Shaping a nanobody against a TfoX N-terminal domain-containing protein

The target is a TfoX N-terminal domain-containing protein from a Gemmatimonadota bacterium.

Target sequence, possibly a single domain of the protein: MGFLCLRVEEQFFATCDHRTGELMVKLPRERVQELIDGGSAHPFAPSGQVFREWALVPERDEQRWAGLMAEARSFMEGT

Starting nanobody, numbered sequentially along the chain rather than by an antibody scheme: QVQLQESGGGLVQPGGSLRLSCAASGSSISAYFLGWYRQPPGKQREWVATIPNVSDIQYADSVKGRFAISRDNAKNTVYLQMNDLKPEDTAVYYCNAQYFRTPSWGQGTQVTVSS

A model of the two together, with the target as the first chain:
């Protein structure tokens, strides 16, 4: 069993809160909107200001998180 | 729990510049979304700028082009460079560190822009 999160990298693109089971992940704007529209993520909007390239994924699912983190890594490498 | 301490406020003439600093302790800021808010006299606190830990820096329209937020994770510090200051920028400025939905706030530093 591997941990998919609890890491902060210098090129931070994903982190999770192990206590709550939430994942925060940086993805292209359109992909974030797809996840929100499909009900699998929430917008990240602290204090009401929306970050369109960040998705808050509310439930722990190791396979889904691994896929999203791989997408995020690819996004960061392409930018 | 991260602790935040602002500095760099003061009295400045219109058109002038100030650089605010926010030193963090107790935790590394590298996992936090960092921001600045301000509370003008007699008004509610309002958002000024946010810098995520990578990119996607955002500014309130009223400060866009005049203010610049930056962060130095090695020094555990976030900055707000304020240029072309106007009297309406007068406020107590607060540093914010956001971990998911949980905010941490500094005690504030006064900025006064007056002739």
């Amino acid at each position: 069993m591997g941990f998919l999160c609890l890491r902060v990298e210098e090129q931070f693109f994903a982190t999770c809160d192990h206590r709550t089971g939430e994942l925060m992940v940086k993805l292209p704007r359109e992909r974030v909107q797809e996840l929100i529209d499909g009900g699998s993520a929430h917008p990240f909007a602290p204090s009401g200001q929306v970050f369109r390239e960040w998705a808050l994924v509310p439930e722990r699912d190791e396979q889904r998180w691994a896929g999203l983190m791989a997408e995020a890594r690819s996004f960061m490498e392409g930018t | 729990q991260v602790q935040l301490q602002e500095s760099g406020g003061g009295l400045v003439q219109p058109g002038g510049s100030l650089r605010l600093s926010c030193a963090a302790s107790g935790s590394s800021i590298s996992a936090y979304f960092l921001g600045w808010y301000r509370q003008p006299p007699g008004k509610q606190r309002e958002w000024v700028a946010t810098i995520p830990n990578v990119s996607d820096i955002q500014y309130a329209d009223s400060v866009k082009g005049r203010f610049a937020i930056s962060r130095d994770n090695a020094k555990n510090t976030v900055y707000l460079q304020m240029n072309d200051l106007k009297p309406e920028d007068t406020a107590v400025y607060y540093c914010n560190a956001q971990y998911f939905r949980t905010p941490s706030w500094g005690q504030g530093t006064q900025v006064t822009v007056s002739s």

Every structure and every effect on binding described here is computed, and none is measured.

We begin with the starting nanobody as the reference and make the substitution F33Y in CDR1. Predicted affinity falls sharply. In the reference, F33 nestles among the target's F12, M24, F44, F51 and W54, a cluster of aromatic rings and a methionine. With tyrosine there, the calculation cannot settle on a reliable complex, so we have no new contacts to inspect. Tyrosine adds only a hydroxyl, but burying a hydroxyl takes both room and a hydrogen-bonding partner, and this greasy patch may offer neither. We keep F33.

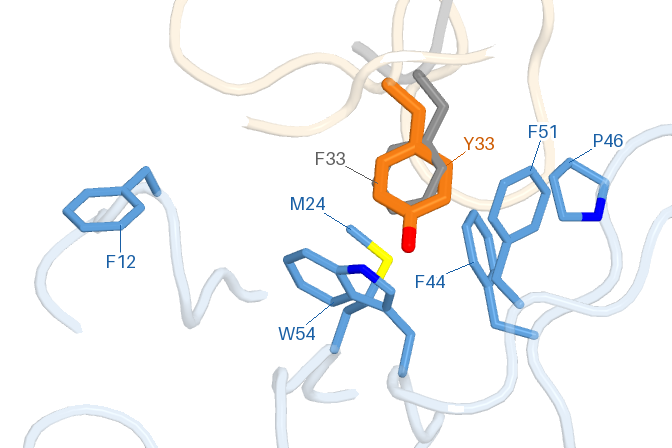
F33Y beside target residues F12, M24, F44, P46, F51 and W54, with the old side chain in gray, the new one in orange and the target's residues in blue. Each close-up shows one of several predicted models, with close polar atoms joined by dashes; only those that persist from model to model count as bonds in the text.

Round two stays in CDR1 with A31G, and predicted affinity increases. The alanine has no consistent contact with the target, while the glycine just grazes the target's F3, C5, F12 and T15. Meanwhile, in CDR2, the binder's P52 picks up the target's F12, and the backbone of the binder's V54 forms a hydrogen bond to the target's Q11. Losing a methyl group and gaining backbone freedom may let the loops settle closer to the surface. The G31 design becomes the reference.

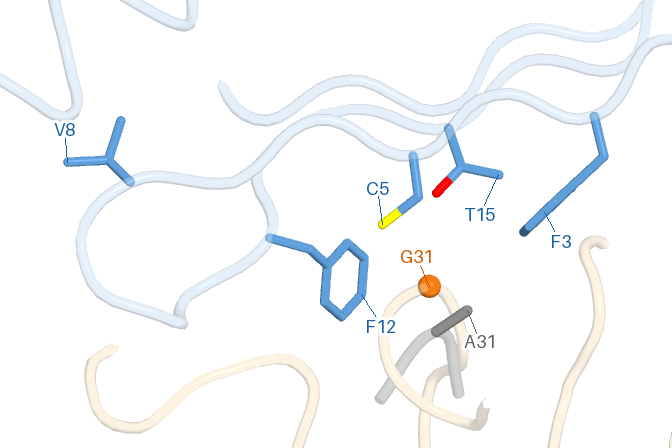
A31G, shown with target residues F3, C5, V8, F12 and T15.

Next comes V54R in the binder's CDR2, which scores above the reference. Valine and arginine do the same things here: each rests against the target's Q11 and hydrogen bonds to it through the backbone. Elsewhere, the binder's F100 loses touch with the target's L56. A positive charge could suit the neighborhood of the target's acidic E9, but no salt bridge appears, and the contacts do not explain the gain. We carry R54 forward along with G31.

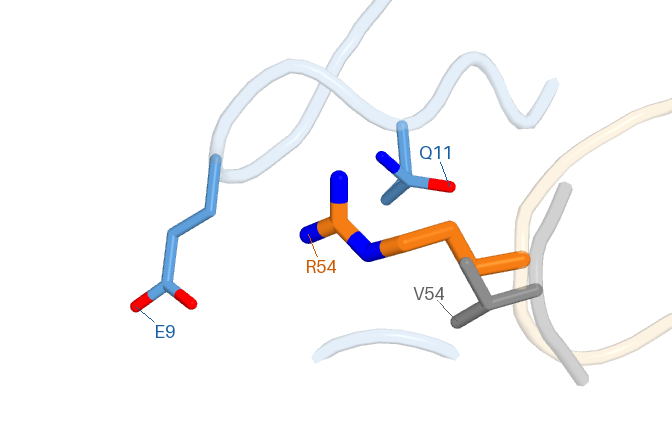
V54R near target residues E9 and Q11.

In round four we move to CDR3 and try F100Y. The calculation strongly disfavors it. The binder's F100 lies across the target's T15, C16 and D17 and also against E22, L23 and M24, bridging two stretches of strand. The tyrosine variant yields no trustworthy pose. Several of those neighbors are polar, so a hydroxyl might seem welcome, but a ring can lean on the backbone and carbon atoms of polar residues without having space for anything at its tip. That is a plausible reading here, and F100 stays.

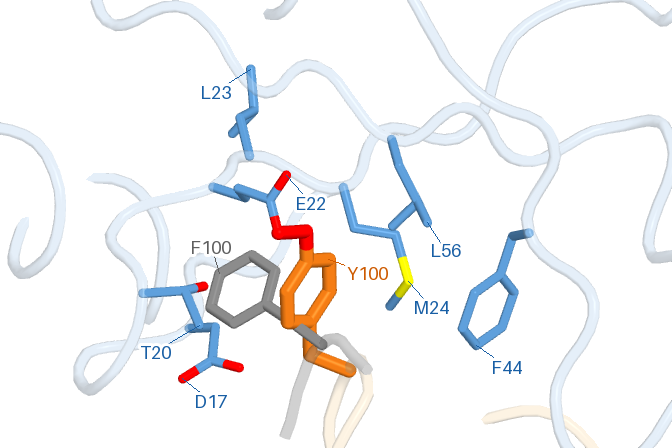
F100Y with target residues D17, T20, E22, L23, M24, F44 and L56.

Back in CDR1, S30R scores below the reference. The binder's serine makes a hydrogen bond to the target's R7. Arginine instead lies along the target's E9 and hydrogen bonds to its backbone, without forming a salt bridge. There is also an exchange at the target's L56, which gains the binder's F100 and loses its R101. We can infer that the new contact does not repay the loss of the R7 bond, and bringing one arginine near another may add to the cost. The serine remains.

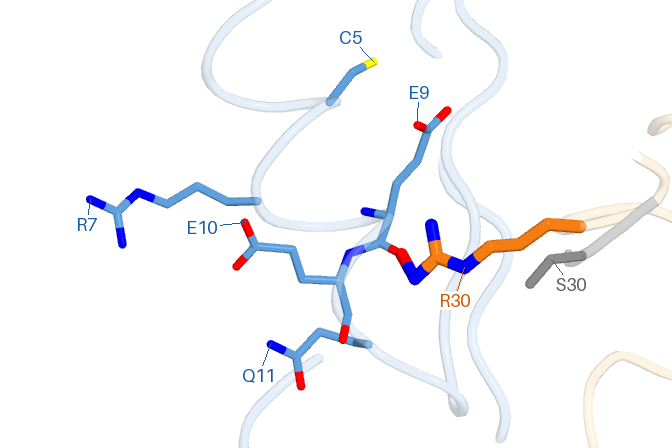
S30R and the target's C5, R7, E9, E10 and Q11.

Round six is Q58Y in CDR2, and predicted affinity decreases. Like the glutamine, the tyrosine sits against the target's F51, and it adds a hydrogen bond to the target's W54. The binder's D56 and F100 also gain packing, on the target's K26 and L56 respectively. However, the binder's S30 lets go of R7, its framework residue W47 leaves the target's S47, and its P52 comes off F51. The larger ring seems to be accommodated at the expense of contacts elsewhere, so we retain Q58.

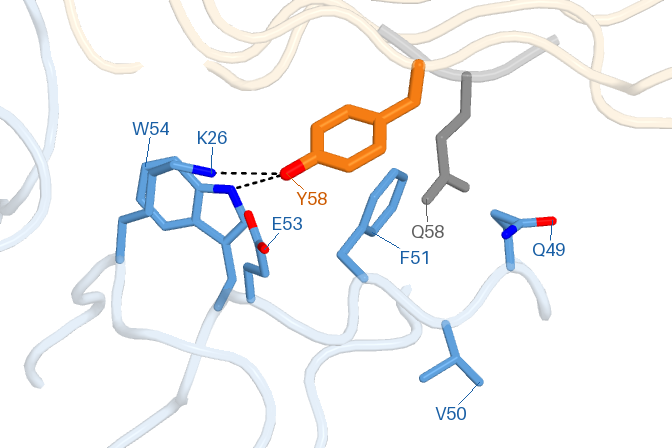
Q58Y among target residues K26, Q49, V50, F51, E53 and W54.

We return to binder position 33 with F33L, which scores far below the reference. Phenylalanine in this design contacts the target's F12, F44, F51 and W54, whereas leucine leaves the calculation without a dependable binding mode. Leucine is nonpolar, so there is no hydroxyl to blame this time. It is shorter and branched, and it probably cannot fill the space among the target's rings as a flat aromatic side chain does. The reference is unchanged.

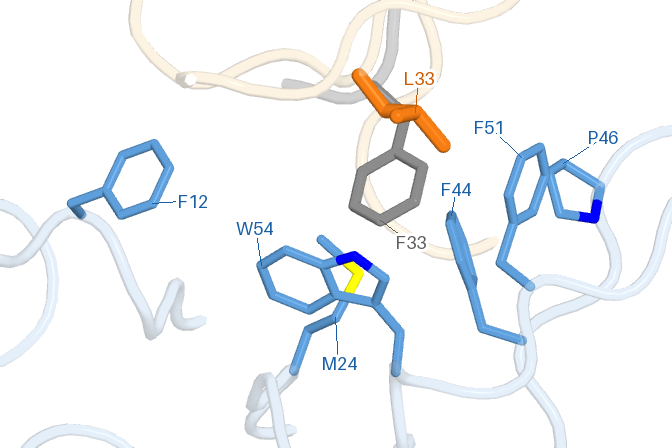
F33L with the target's F12, M24, F44, P46, F51 and W54.

With P52S in CDR2, predicted affinity falls steeply. The binder's proline presses against the target's F12, F51 and W54, part of the same cluster that receives F33. Serine only brushes W54, and the whole nanobody shifts. In the new position, the binder's F33 trades F12 for M24, its F100 reaches L56, and its T102 hydrogen bonds to the target's R19, but the S30 bond to R7 and the W47 contact with S47 are gone. Proline likely contributes both a nonpolar surface and a rigid loop, and serine supplies neither. P52 stays.

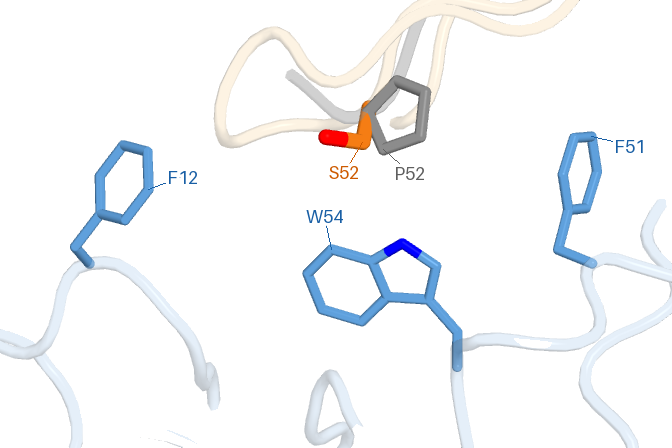
P52S facing target residues F12, F51 and W54.

Round nine, D56G in the binder's CDR2, is heavily disfavored by the calculation. The aspartate forms a salt bridge with the target's K26, and it both touches and hydrogen bonds to the target's W54. It also sits close to the like charge of the target's E53, so one might expect its removal to bring some relief. Glycine, though, makes no lasting contact, and the binder loses its hold on R7 and S47 while contacts around F12 rearrange. The attractions apparently outweigh the repulsion, and we keep D56.

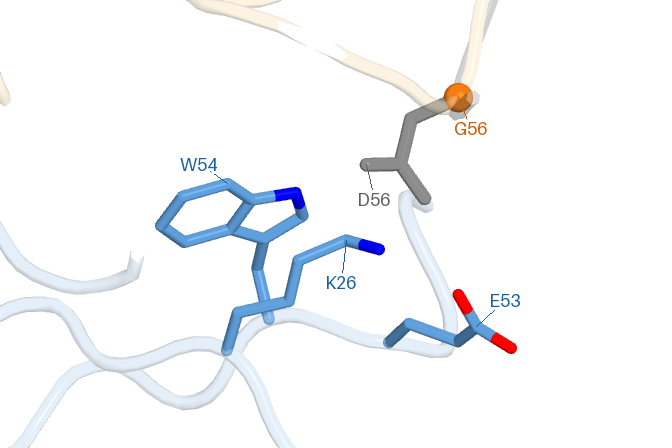
D56G with target residues K26, E53 and W54.

Now take N53M, also in CDR2. Predicted affinity decreases. The binder's asparagine lies against the target's Q11 and hydrogen bonds to the backbone of F12. Methionine gives up both interactions and lies against the target's F12, T15 and W54 instead. The binder's R54 and F100 gain some packing, but its F33 loses F12, and the contacts with R7 and S47 disappear. A hydrogen bond to a strand's backbone helps fix a loop in place, and extra nonpolar contact seems a poor replacement. N53 is retained.

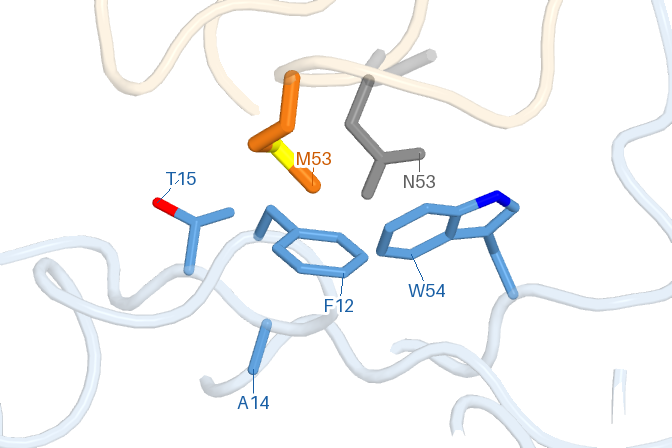
N53M with target residues F12, A14, T15 and W54, the old binder laid onto the new pose.

In round eleven we make Y99W in CDR3, and predicted affinity rises. The binder's tyrosine contacts the target's F3 and D17 and hydrogen bonds to D17. Tryptophan preserves all of that and extends to the target's T15. In addition, the binder's F33 regains M24 and its F100 regains L56. The indole offers a broader face while still carrying a hydrogen-bond donor, which probably lets it cover more surface without sacrificing the polar partner. The new reference carries G31, R54 and W99.

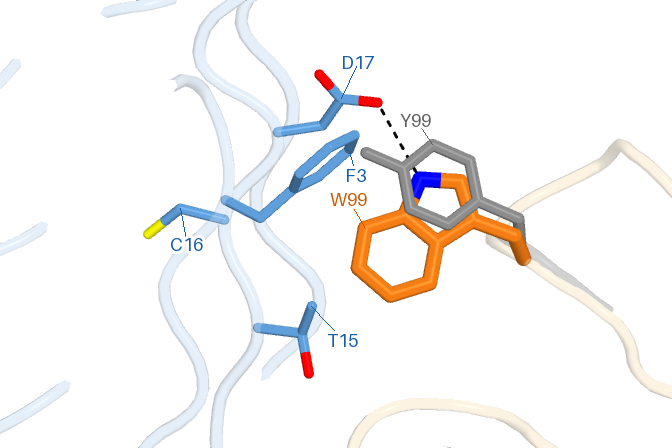
Y99W against target residues F3, T15, C16 and D17.

On this background we try F33Y again, and it scores far below the reference. The phenylalanine is in contact with the target's F12, M24, F44, F51 and W54, and the tyrosine once more produces no credible pose. The substitutions accepted since the first round have evidently not made this site more tolerant of a hydroxyl. We stay with F33.

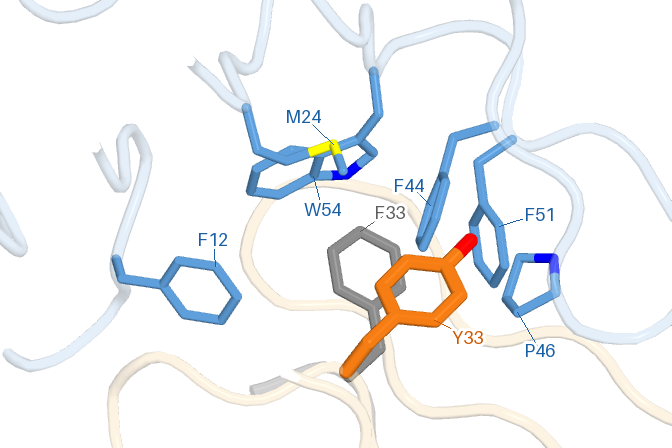
F33Y with target residues F12, M24, F44, P46, F51 and W54, the variant laid onto the earlier design's pose.

Round thirteen puts a larger ring at the same position, F33W. Predicted affinity decreases by a wide margin. Tryptophan keeps the target's M24, F44, F51 and W54 but misses F12, and the binder's P52 loses F12 too. The binder's Y37 and W105 replace its W47 at the target's S47, its Q98 meets F44, and its S30 bond to R7 breaks. This suggests that the bulkier ring tips the nanobody away from the side bearing F12 and R7. The substitution is dropped.

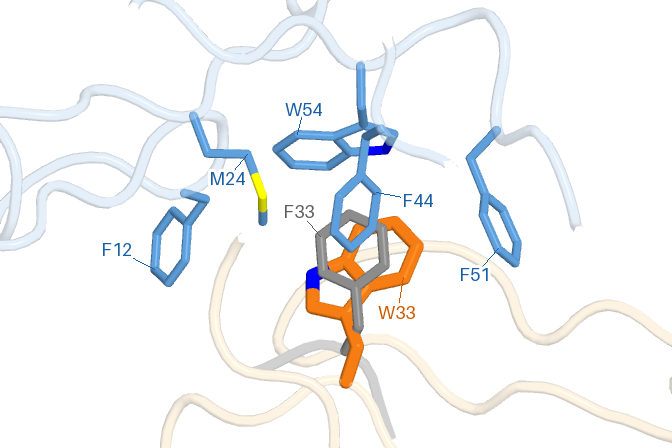
F33W amid the target's F12, M24, F44, F51 and W54.

We then revisit N53M, now with W99 present, and the calculation disfavors it strongly. Again the asparagine's contact with the target's Q11 and its hydrogen bond to the F12 backbone are lost. This time methionine lies against the target's A14, T15 and W54. The binder's R54 picks up F12 as its F33 loses it, Y37 replaces W47 at the target's S47, and the R7 bond goes. Seeing a penalty on both backgrounds supports the idea that the backbone hydrogen bond matters, so asparagine stays.

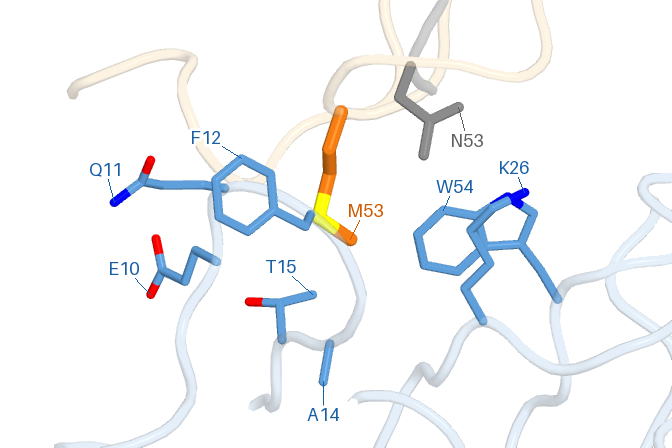
N53M with target residues E10, Q11, F12, A14, T15, K26 and W54.

Round fifteen is R101K in CDR3, which scores about level with the reference. The binder's arginine forms a salt bridge with the target's E22. Lysine keeps the positive charge but does not make that bridge, and only skims the target's L56. This particular ion pair therefore seems to add little, perhaps because water competes for it. With no gain to carry forward, we keep R101.

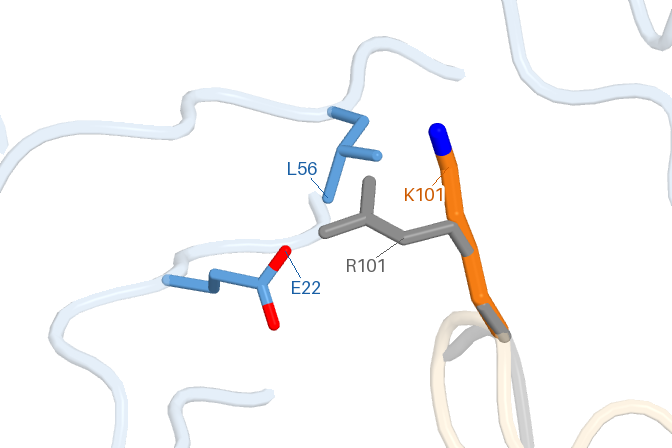
R101K beside target residues E22 and L56.

For F33M, the fall in predicted affinity is large. Methionine retains phenylalanine's contacts with the target's M24, F44 and W54 but reaches neither F12 nor F51. The binder's P52 also loses F12, its S30 loses R7, and Y37 takes over from W47 at the target's S47. A slim, flexible chain apparently cannot span the cluster. Together with tyrosine, leucine and tryptophan, this points to a site that selects for phenylalanine's size, shape and nonpolar character together. F33 remains.

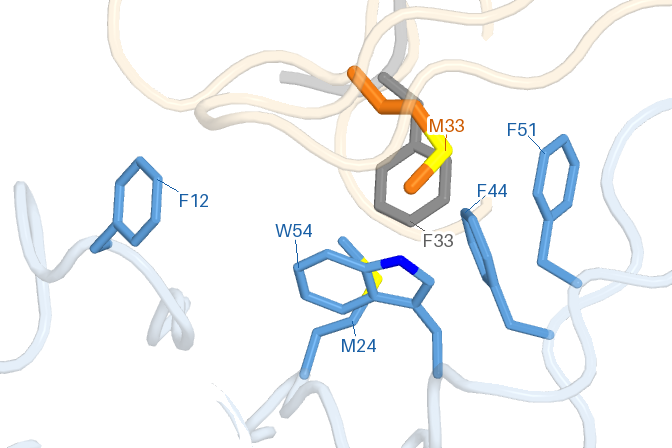
F33M with target residues F12, M24, F44, F51 and W54.

Round seventeen, Q58K in CDR2, scores far below the reference. In the current reference, the glutamine rests on the target's F51 and hydrogen bonds to the backbone of the target's V50. Lysine keeps the F51 contact but not the hydrogen bond. The binder's R54 gains F12 while its F33 loses it, Y37 displaces W47 at the target's S47, and the R7 bond is lost. As with tyrosine, touching F51 appears insufficient, and the neutral amide seems better matched to this target loop. We hold on to Q58.

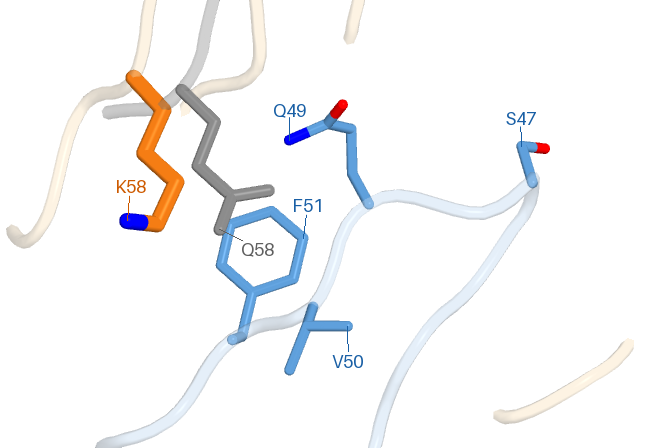
Q58K near target residues S47, Q49, V50 and F51.

Removing that side chain altogether, with Q58G, makes predicted affinity fall sharply. Glycine has no stable contact with the target, so both the V50 backbone bond and the F51 packing vanish. The binder's P52 loses F12, its S30 loses R7, and Y37 again stands in for W47 at the target's S47. Since a ring, a charged chain and no side chain all score lower, glutamine probably helps seat the nanobody through its combination of reach and hydrogen bonding. The reference stands.

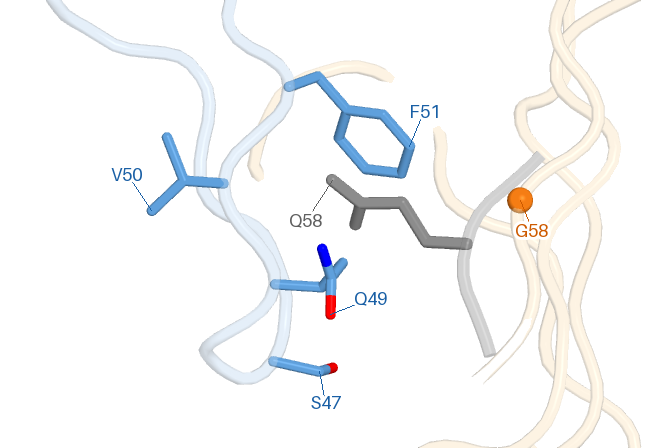
Q58G with target residues S47, Q49, V50 and F51.

The best design overall is thus the one from round eleven, carrying A31G, V54R and Y99W. It scores far above the starting nanobody, and its interface is predicted with confidence.

Final sequence: QVQLQESGGGLVQPGGSLRLSCAASGSSISGYFLGWYRQPPGKQREWVATIPNRSDIQYADSVKGRFAISRDNAKNTVYLQMNDLKPEDTAVYYCNAQWFRTPSWGQGTQVTVSS

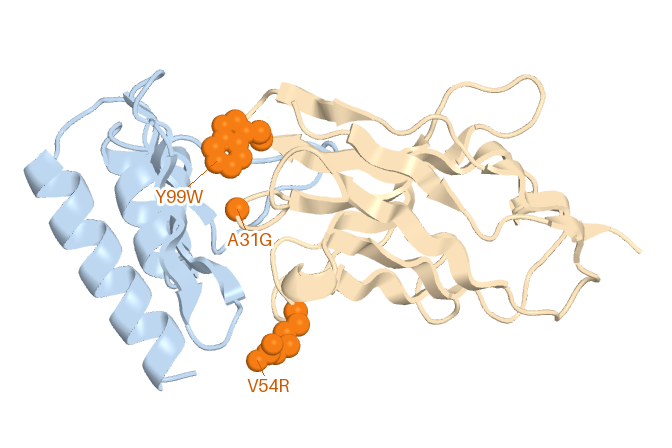
The whole final complex, with the target in pale blue, the binder in pale orange and the side chains that differ from the start as orange spheres.

So what does this target want from a binder? The predictions favor a closely fitted nonpolar center: phenylalanine at binder position 33 and proline at 52 against the target's aromatic cluster around F12, F51 and W54, and phenylalanine at 100 across the strands bearing T15 and M24. Around that center, they favor specific polar partners: the binder's S30 for the target's R7, N53 for the F12 backbone, D56 for K26 and W54, and Q58 for the V50 backbone. They also favor glycine at binder position 31, tryptophan at 99, where a broad ring can still hydrogen bond to the target's D17, and arginine at 54, for reasons the contacts leave open. At 101, arginine and lysine score alike.

The calculation disfavors adding a hydroxyl to either key phenylalanine, changing the size or shape of F33, stripping P52 or D56 down to a small residue, and exchanging the polar partners for side chains that merely touch the target. Many of those variants gain a contact somewhere while losing the hold on the target's R7 and F12, so judge each substitution by what happens across the whole interface.